Side-chain edits in a minibinder for oligoribonuclease

The target is an oligoribonuclease from the bacterial candidate phyla, a member of an enzyme family that breaks down very short RNAs. The site is a surface of helices and neighbouring loops, where aromatic and aliphatic side chains lie among polar and charged ones.

Target sequence: MKAKFKPQRILWLDMEMTGLDPVEDFPIEVAMIVTDWGFTEIAHFEGAAHWCSKKMQARFDKNKSFWYGDGATAREQLIAQNKATKITKAQLERDILAFLDEYFDDTPILLAGNSIHQDRRFIDHWFKKFSKRLHYRMLDVSAWKVVFEGKYGKKFAKPEDHRALEDIRGSIQELQYYLKKVKS

Starting binder, 66 residues: MTEEEFQLLLEMAGLMGDFGDPETQRLADEAAAMRDRIVANGGTPEERDRFVDAFFRVQVSFVFSR

In silico complex, binder last:
Amino acid sequence: MKAKFKPQRILWLDMEMTGLDPVEDFPIEVAMIVTDWGFTEIAHFEGAAHWCSKKMQARFDKNKSFWYGDGATAREQLIAQNKATKITKAQLERDILAFLDEYFDDTPILLAGNSIHQDRRFIDHWFKKFSKRLHYRMLDVSAWKVVFEGKYGKKFAKPEDHRALEDIRGSIQELQYYLKKVKS
Amino acid sequence: MTEEEFQLLLEMAGLMGDFGDPETQRLADEAAAMRDRIVANGGTPEERDRFVDAFFRVQVSFVFSR
């Protein structure tokens, strides 16, 4: 018997991490936007968790080519944020779950974003209860990007912004650009 | 399309299943069969191009059939 998966809403997500290893690296900041299939923003969430400063610094040092190069400003901002927040990882997950309970029913949630499969690996490792709310299928804008750039020669000029919510809004705009090219 | 980008599409095709819409599921099954043949045999340029079209058709069908 085929299980029905017909989500009415989309959970868009972008996560700031210390690196790309979901086991050794830390998810520092989570941003989310809820939309419908018209891509209208219904709600948004921002949250960050506190991590041990020495452990966080060790990961920045391990990934130093980025964090002491192009990512240097972002690293400084994340360090300052970490010092200011007292929210634990467990509290951040509870806040995420409360947000999901407000905007989604108990059916599996469609996760979306650019390279969202990477964020999913962090969720599966660090946020077990959050992970259980998600459908295994995802809407990864990067797949659309690869096809349009690689096969059709079409590129989307995503606005440069270093804020997580604005990056998500850029991803939503990017998918809308591709959908217009398909013509429904 | 680079080889790395094509390999990404092959990996994502392995995650396509359990669509509620019967037409989307049919398209996904077709793309999965093409993926399996290409993984086993490498695929000609024509076979690879047809796979990319089939893969993309699944994505479009999913988005517009929900």

Every structure and every change in binding described here is computed, not measured. The starting binder meets the target through helix 1, the loop after it, and helix 3, with further contacts at both ends of the chain. It serves as the running best until a variant outranks it, and each variant is built from the running best and compared with it.

1. Is the binder predicted to bind the target better with P22E? No, about the same. Position 22 lies in binder helix 2, and neither proline nor glutamate keeps a steady contact with the target there. Elsewhere, binder M12 gains a contact with target D140. Replacing a rigid ring with a flexible acid is a substantial chemical change, but it probably matters little outside the interface. The running best keeps P22.

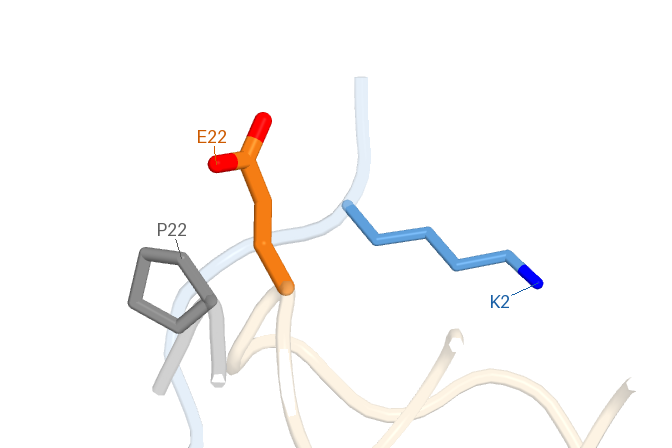
The P22E edit with target K2, showing the old side chain in gray, the new one in orange and the target in blue. In every panel, a dashed line is a polar contact in that particular model; the text goes by what most predictions agree on, which may be fewer bonds.

2. What happens to predicted binding with D49Q and Q59R together? It gets weaker. Both positions are in binder helix 3, where D49 forms a salt bridge and a backbone hydrogen bond with target K151, and Q59 rests against target W144. The variant cannot be placed reliably on the target, so its contacts are unknown. Glutamine lacks the charge for a salt bridge, and arginine brings extra length and charge to a packed position. Either could be responsible, and neither edit is kept.

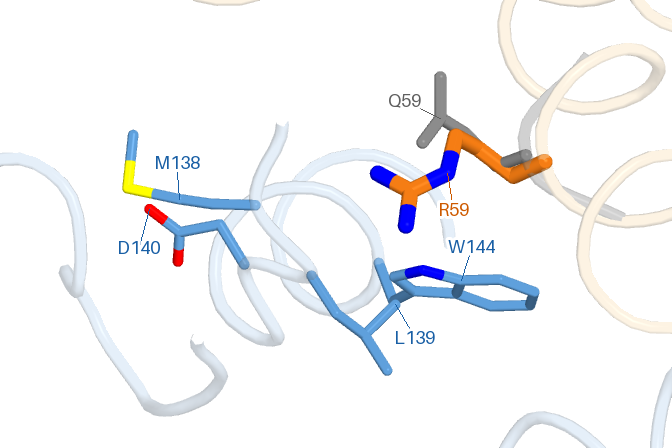
Q59R, with the variant overlaid on the earlier pose, beside target M138, L139, D140 and W144.

3. Is any binding penalty expected from D49W with V60L? Yes, there is a penalty. In the running best, binder D49 pairs with target K151, while V60, further along helix 3, fits against target W144 and V182. No dependable bound arrangement emerges for the variant. Tryptophan gives up the charge pair, and leucine may be too large for the space valine fills. Both variants that remove D49 do worse, which suggests that the acid is useful, but each carries a second edit that could explain the loss. Both edits are dropped.

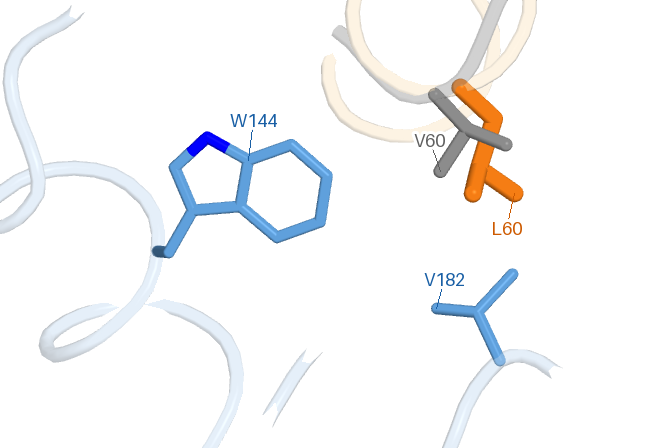
V60L, with the variant overlaid on the earlier pose, beside target W144 and V182.

4. Is modelled binding impaired by F56Y? Yes, it is impaired. Binder F56, in helix 3, nestles among target W144, V147, F148, Y152 and V182, a largely nonpolar pocket. With tyrosine, the binder's position on the target becomes uncertain. The only addition is a hydroxyl, but burying a hydroxyl takes room and strips away its water, a cost usually repaid only by a well-placed hydrogen bond. The pocket probably suits the plain ring better, and F56 stays.

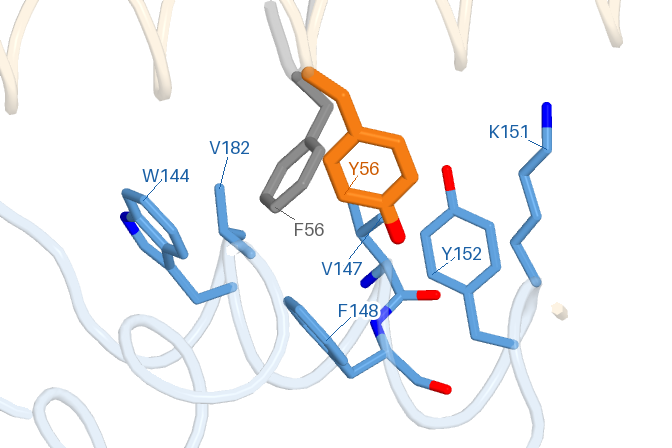
F56Y, with the variant overlaid on the earlier pose, among target W144, V147, F148, K151, Y152 and V182.

5. Is the F55K variant predicted to bind better than, worse than or the same as the running best? Worse. Binder F55, also in helix 3, covers target A143 and V147, and the model finds no trustworthy placement for the lysine variant. Those small nonpolar target side chains offer nothing to offset a charge. The likely cost is the loss of a broad hydrophobic face, together with an ammonium group that prefers water. The running best retains F55.

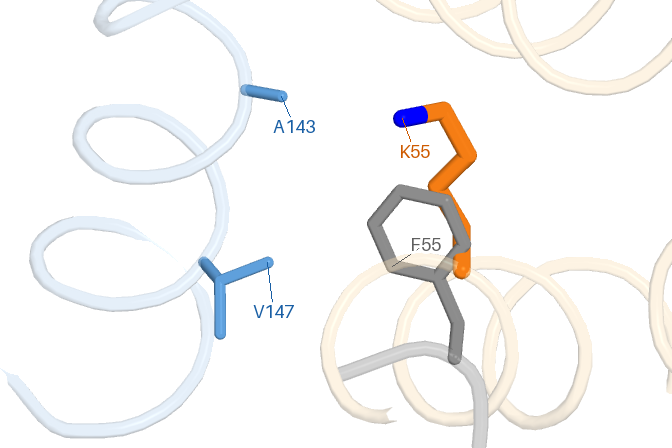
F55K shown with target A143 and V147.

6. Does the binder bind better in the model with F62W? Yes, better. Near the end of binder helix 3, F62 lies against target L110 and R137. Tryptophan keeps both partners and also reaches target L139. Elsewhere, binder M12 gains contact with target D140, and binder F64 with target V182. The larger ring system plausibly covers nonpolar surface that phenylalanine leaves open. F62W is carried forward in the new running best.

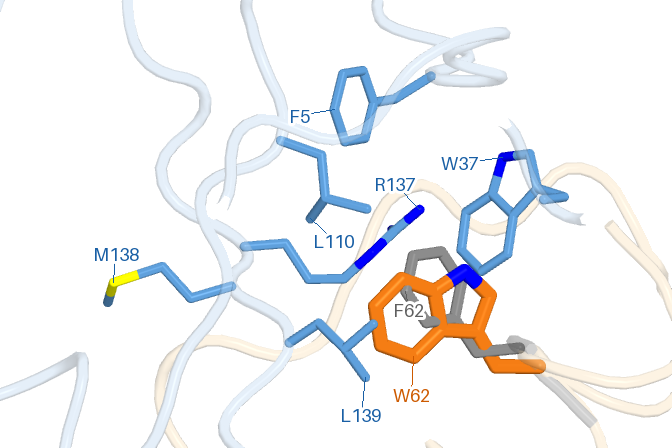
F62W shown with target F5, W37, L110, R137, M138 and L139.

7. Is there any predicted binding penalty from L9P? Yes, a large one. In the running best, L9 of binder helix 1 leans on target A143 and V146. The proline variant has no reliable docked structure. Proline lacks the backbone NH that a helix uses for hydrogen bonding, and it cannot reach as far as leucine, so the edit probably both distorts helix 1 and removes hydrophobic contact. L9 stays.

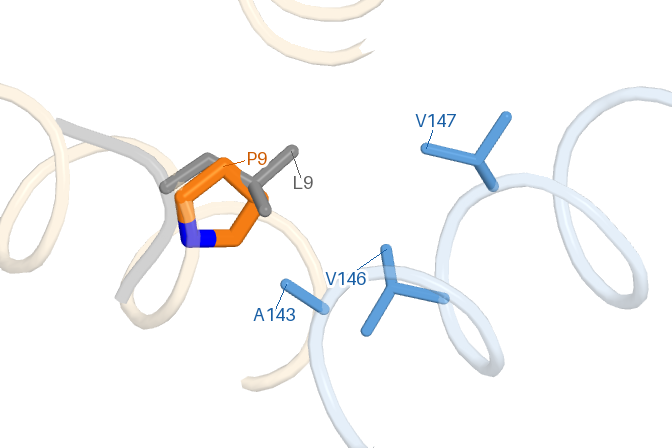
L9P shown with target A143, V146 and V147.

8. Is computed binding impaired by R66Q? Not at all; it is enhanced. At the binder's C terminus, R66 lies against target W37 and hydrogen-bonds to its backbone. Glutamine also rests on W37 and forms a hydrogen bond with it, while binder W62 gains contact with target M138. A shorter, neutral side chain may let this end of the binder settle more comfortably, though the contacts are too similar to give a firm explanation. R66Q joins the running best.

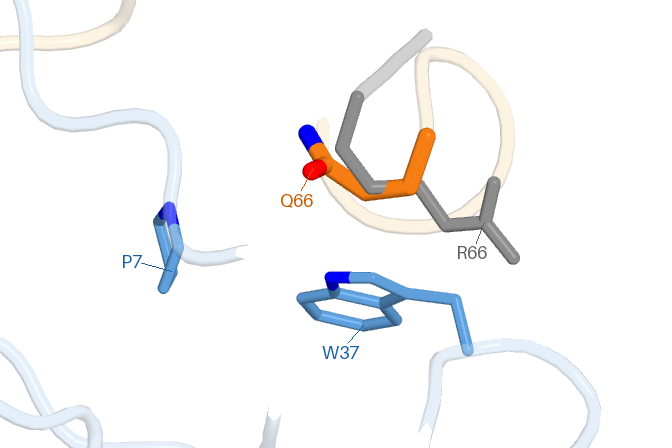
R66Q shown with target P7 and W37.

9. Is the M12E variant better, worse or the same as the running best in predicted binding? Better. M12, in binder helix 1, touches target H117, D140 and A143. Glutamate keeps these contacts and adds a hydrogen bond to H117, although it brings its negative charge close to that of D140. Binder E11 now also touches and hydrogen-bonds to target H117, and binder L9 reaches target V147, while binder W62 loses target M138. The polar bonds around H117 appear to outweigh any repulsion. M12E is carried forward.

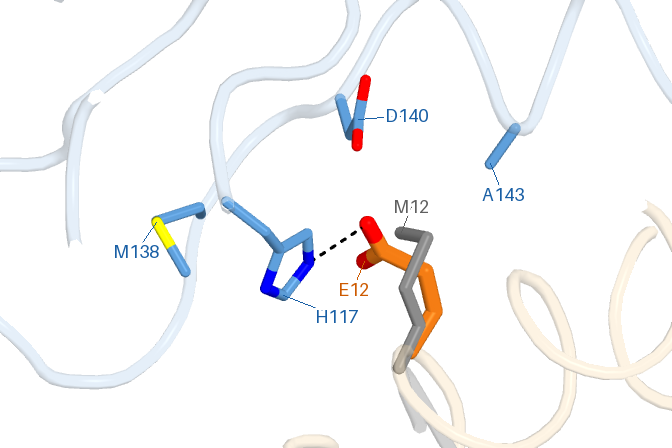
M12E shown with target H117, M138, D140 and A143.

10. What happens to modelled binding if we go with E12R? It is roughly unchanged. Arginine at this helix 1 position still touches and hydrogen-bonds to target H117, and it turns the like-charge encounter with target D140 into a salt bridge. However, it leaves target A143, and binder E11 loses its hold on H117. Binder L8 shifts from target S142 to A143, binder M1 meets target G150, and binder M16 gains a backbone hydrogen bond with target R137. The gains and losses may cancel. Since opposite charges fare alike, bonding to H117 seems to matter more than the sign of the charge. The running best keeps E12.

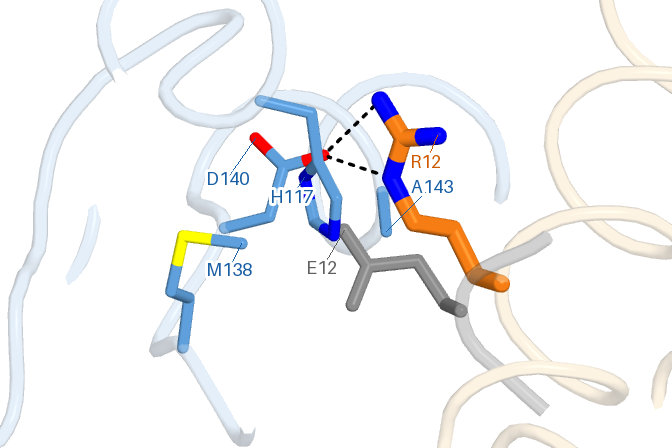
E12R shown with target H117, M138, D140 and A143.

11. Does Q59V bring any predicted binding penalty? Yes, a heavy one. Binder Q59 extends from helix 3 to lie against target W144, whereas the valine variant cannot be positioned with any certainty. Valine is more hydrophobic, but it is also shorter and branches next to the backbone, which helices tend to disfavor. It may fail to reach the tryptophan ring. Together with the earlier variant containing Q59R, this suggests that glutamine's size and shape suit the position, although only valine is tested alone. Q59 stays.

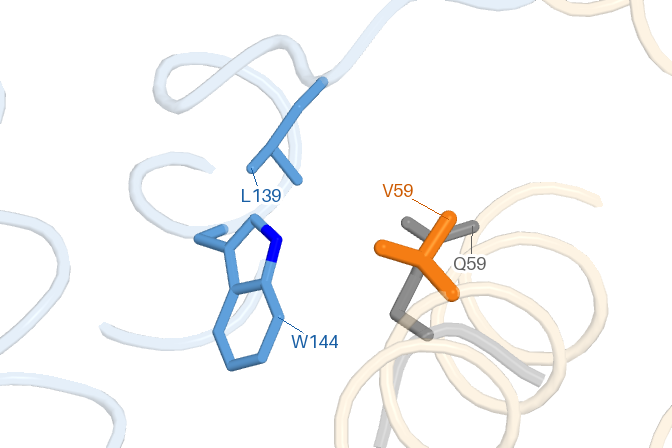
Q59V shown with target L139 and W144.

12. Is binding expected to be impaired by E5F? Yes, severely. E5, early in binder helix 1, rests against target V146, but phenylalanine lies against target D140, S142 and A143 instead. Binder L8 moves from target S142 to H117, and binder L9 loses target A143 and V146. Binder L15 gains a backbone hydrogen bond with target Y136, and binder W62 meets the target's own F5. The pattern suggests that the new ring draws helix 1 out of position, sacrificing the packing of L9 for contacts that do not compensate. The running best retains E5.

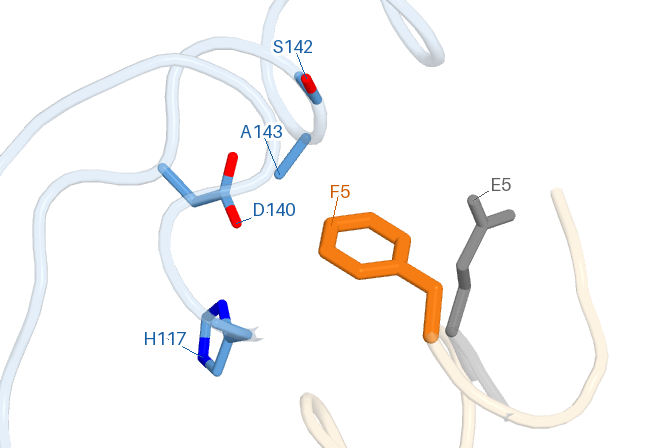
E5F, with the old binder overlaid on the new pose, beside target H117, D140, S142 and A143.

13. Compared with the running best, is computed binding better, worse or the same with F64R? Far worse. At the end of binder helix 3, F64 sits against target L179, V182 and K183. Arginine only grazes target V182 and S184. Further away, binder M1 gains contact and a backbone hydrogen bond with target G150, and binder M16 gains a backbone hydrogen bond with target R137, but binder L8 loses target S142 and binder E11 loses target H117. A flexible cation is probably a poor cover for a hydrophobic patch bordered by lysine. F64 stays.

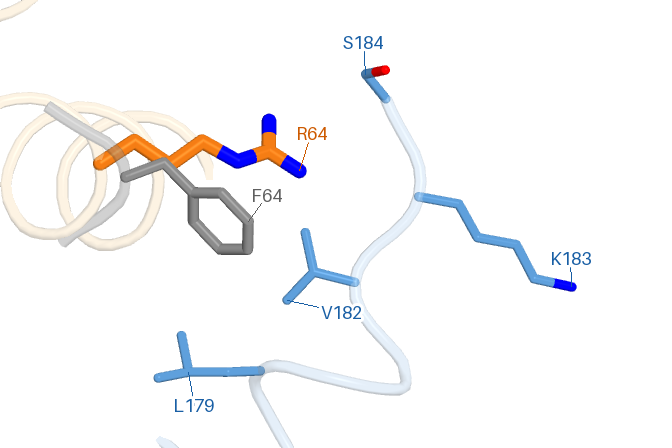
F64R shown with target L179, V182, K183 and S184.

14. Is the binder predicted to bind better with G20A? Yes, better. G20, in the loop after binder helix 1, only brushes target K4, F5 and K6. Alanine makes a definite contact with K6. Elsewhere, binder E5 comes near the like charge of target E149, which is unlikely to help. The added methyl group supplies some packing surface and may also steady the loop, since alanine allows fewer backbone conformations than glycine. G20A joins the running best.

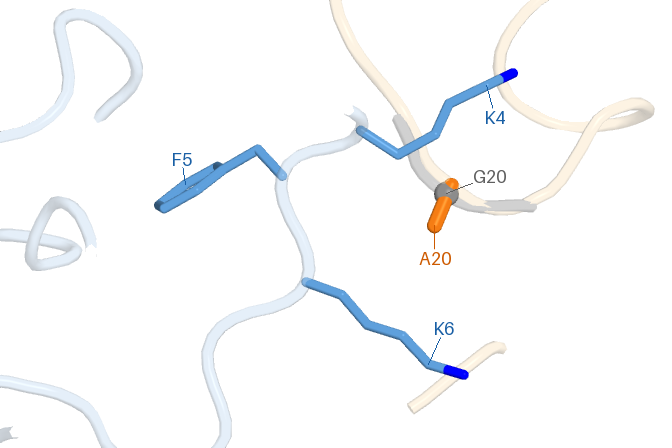
G20A shown with target K4, F5 and K6.

15. What happens to predicted binding with E12N and D18E together? It improves. In binder helix 1, N12 touches and hydrogen-bonds to both target H117 and D140, removing the like-charge pairing of E12 while giving up target A143. In the following loop, binder E18 keeps the backbone-to-backbone hydrogen bond with target F5 and the contact with target Y136. It bonds to target H135 in place of the hydrogen bonds that D18 makes with target Y136 and R137. Binder F55 also loses target V147. A neutral amide beside D140 and a longer reach toward H135 are both plausible benefits, but their effects cannot be separated. Both edits are kept.

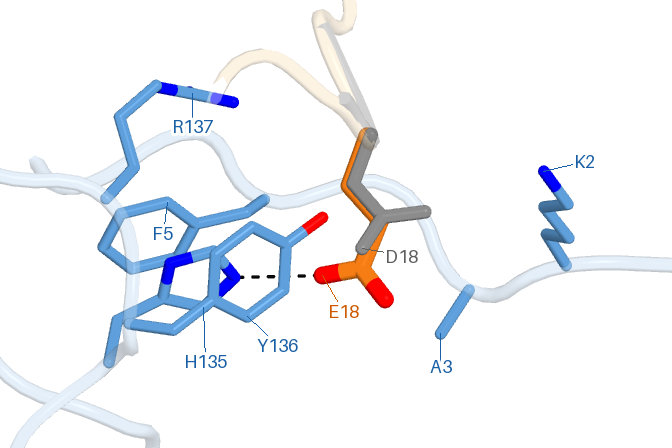
D18E shown with target K2, A3, F5, H135, Y136 and R137.

The best design overall is variant 15, which differs from the start by M12N, D18E, G20A, F62W and R66Q and is predicted to bind far better.

Final sequence: MTEEEFQLLLENAGLMGEFADPETQRLADEAAAMRDRIVANGGTPEERDRFVDAFFRVQVSWVFSQ

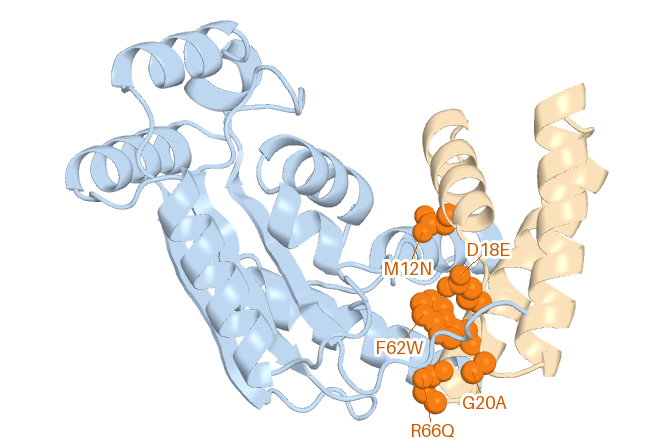
The whole final complex, with the target in pale blue, the binder in pale orange and the side chains that differ from the start as orange spheres.

Against this target, the predictions favor a binder whose helix 3 presents a closely fitted, mostly hydrophobic face. Binder F56 fills the pocket beside target W144 and F148, F55 covers target A143, and F64 covers target L179 and V182. Position 62 does better with tryptophan than with phenylalanine. Binder Q59, V60 and V63 gather around target W144, and neutral Q66 meets target W37. Binder D49 and D53 pair with target K151, though neither acid is tested alone.

On helix 1 and its loop, the predictions favor leucine at binder position 9, a polar residue at 12 that can hydrogen-bond to target H117, and alanine over glycine at 20. The best-ranked combination has asparagine at 12 with glutamate at 18. The predictions argue against positive charges in place of the rings at binder positions 55 and 64, a hydroxyl on the ring at 56, a short branched side chain at 59, proline at 9 and phenylalanine at 5.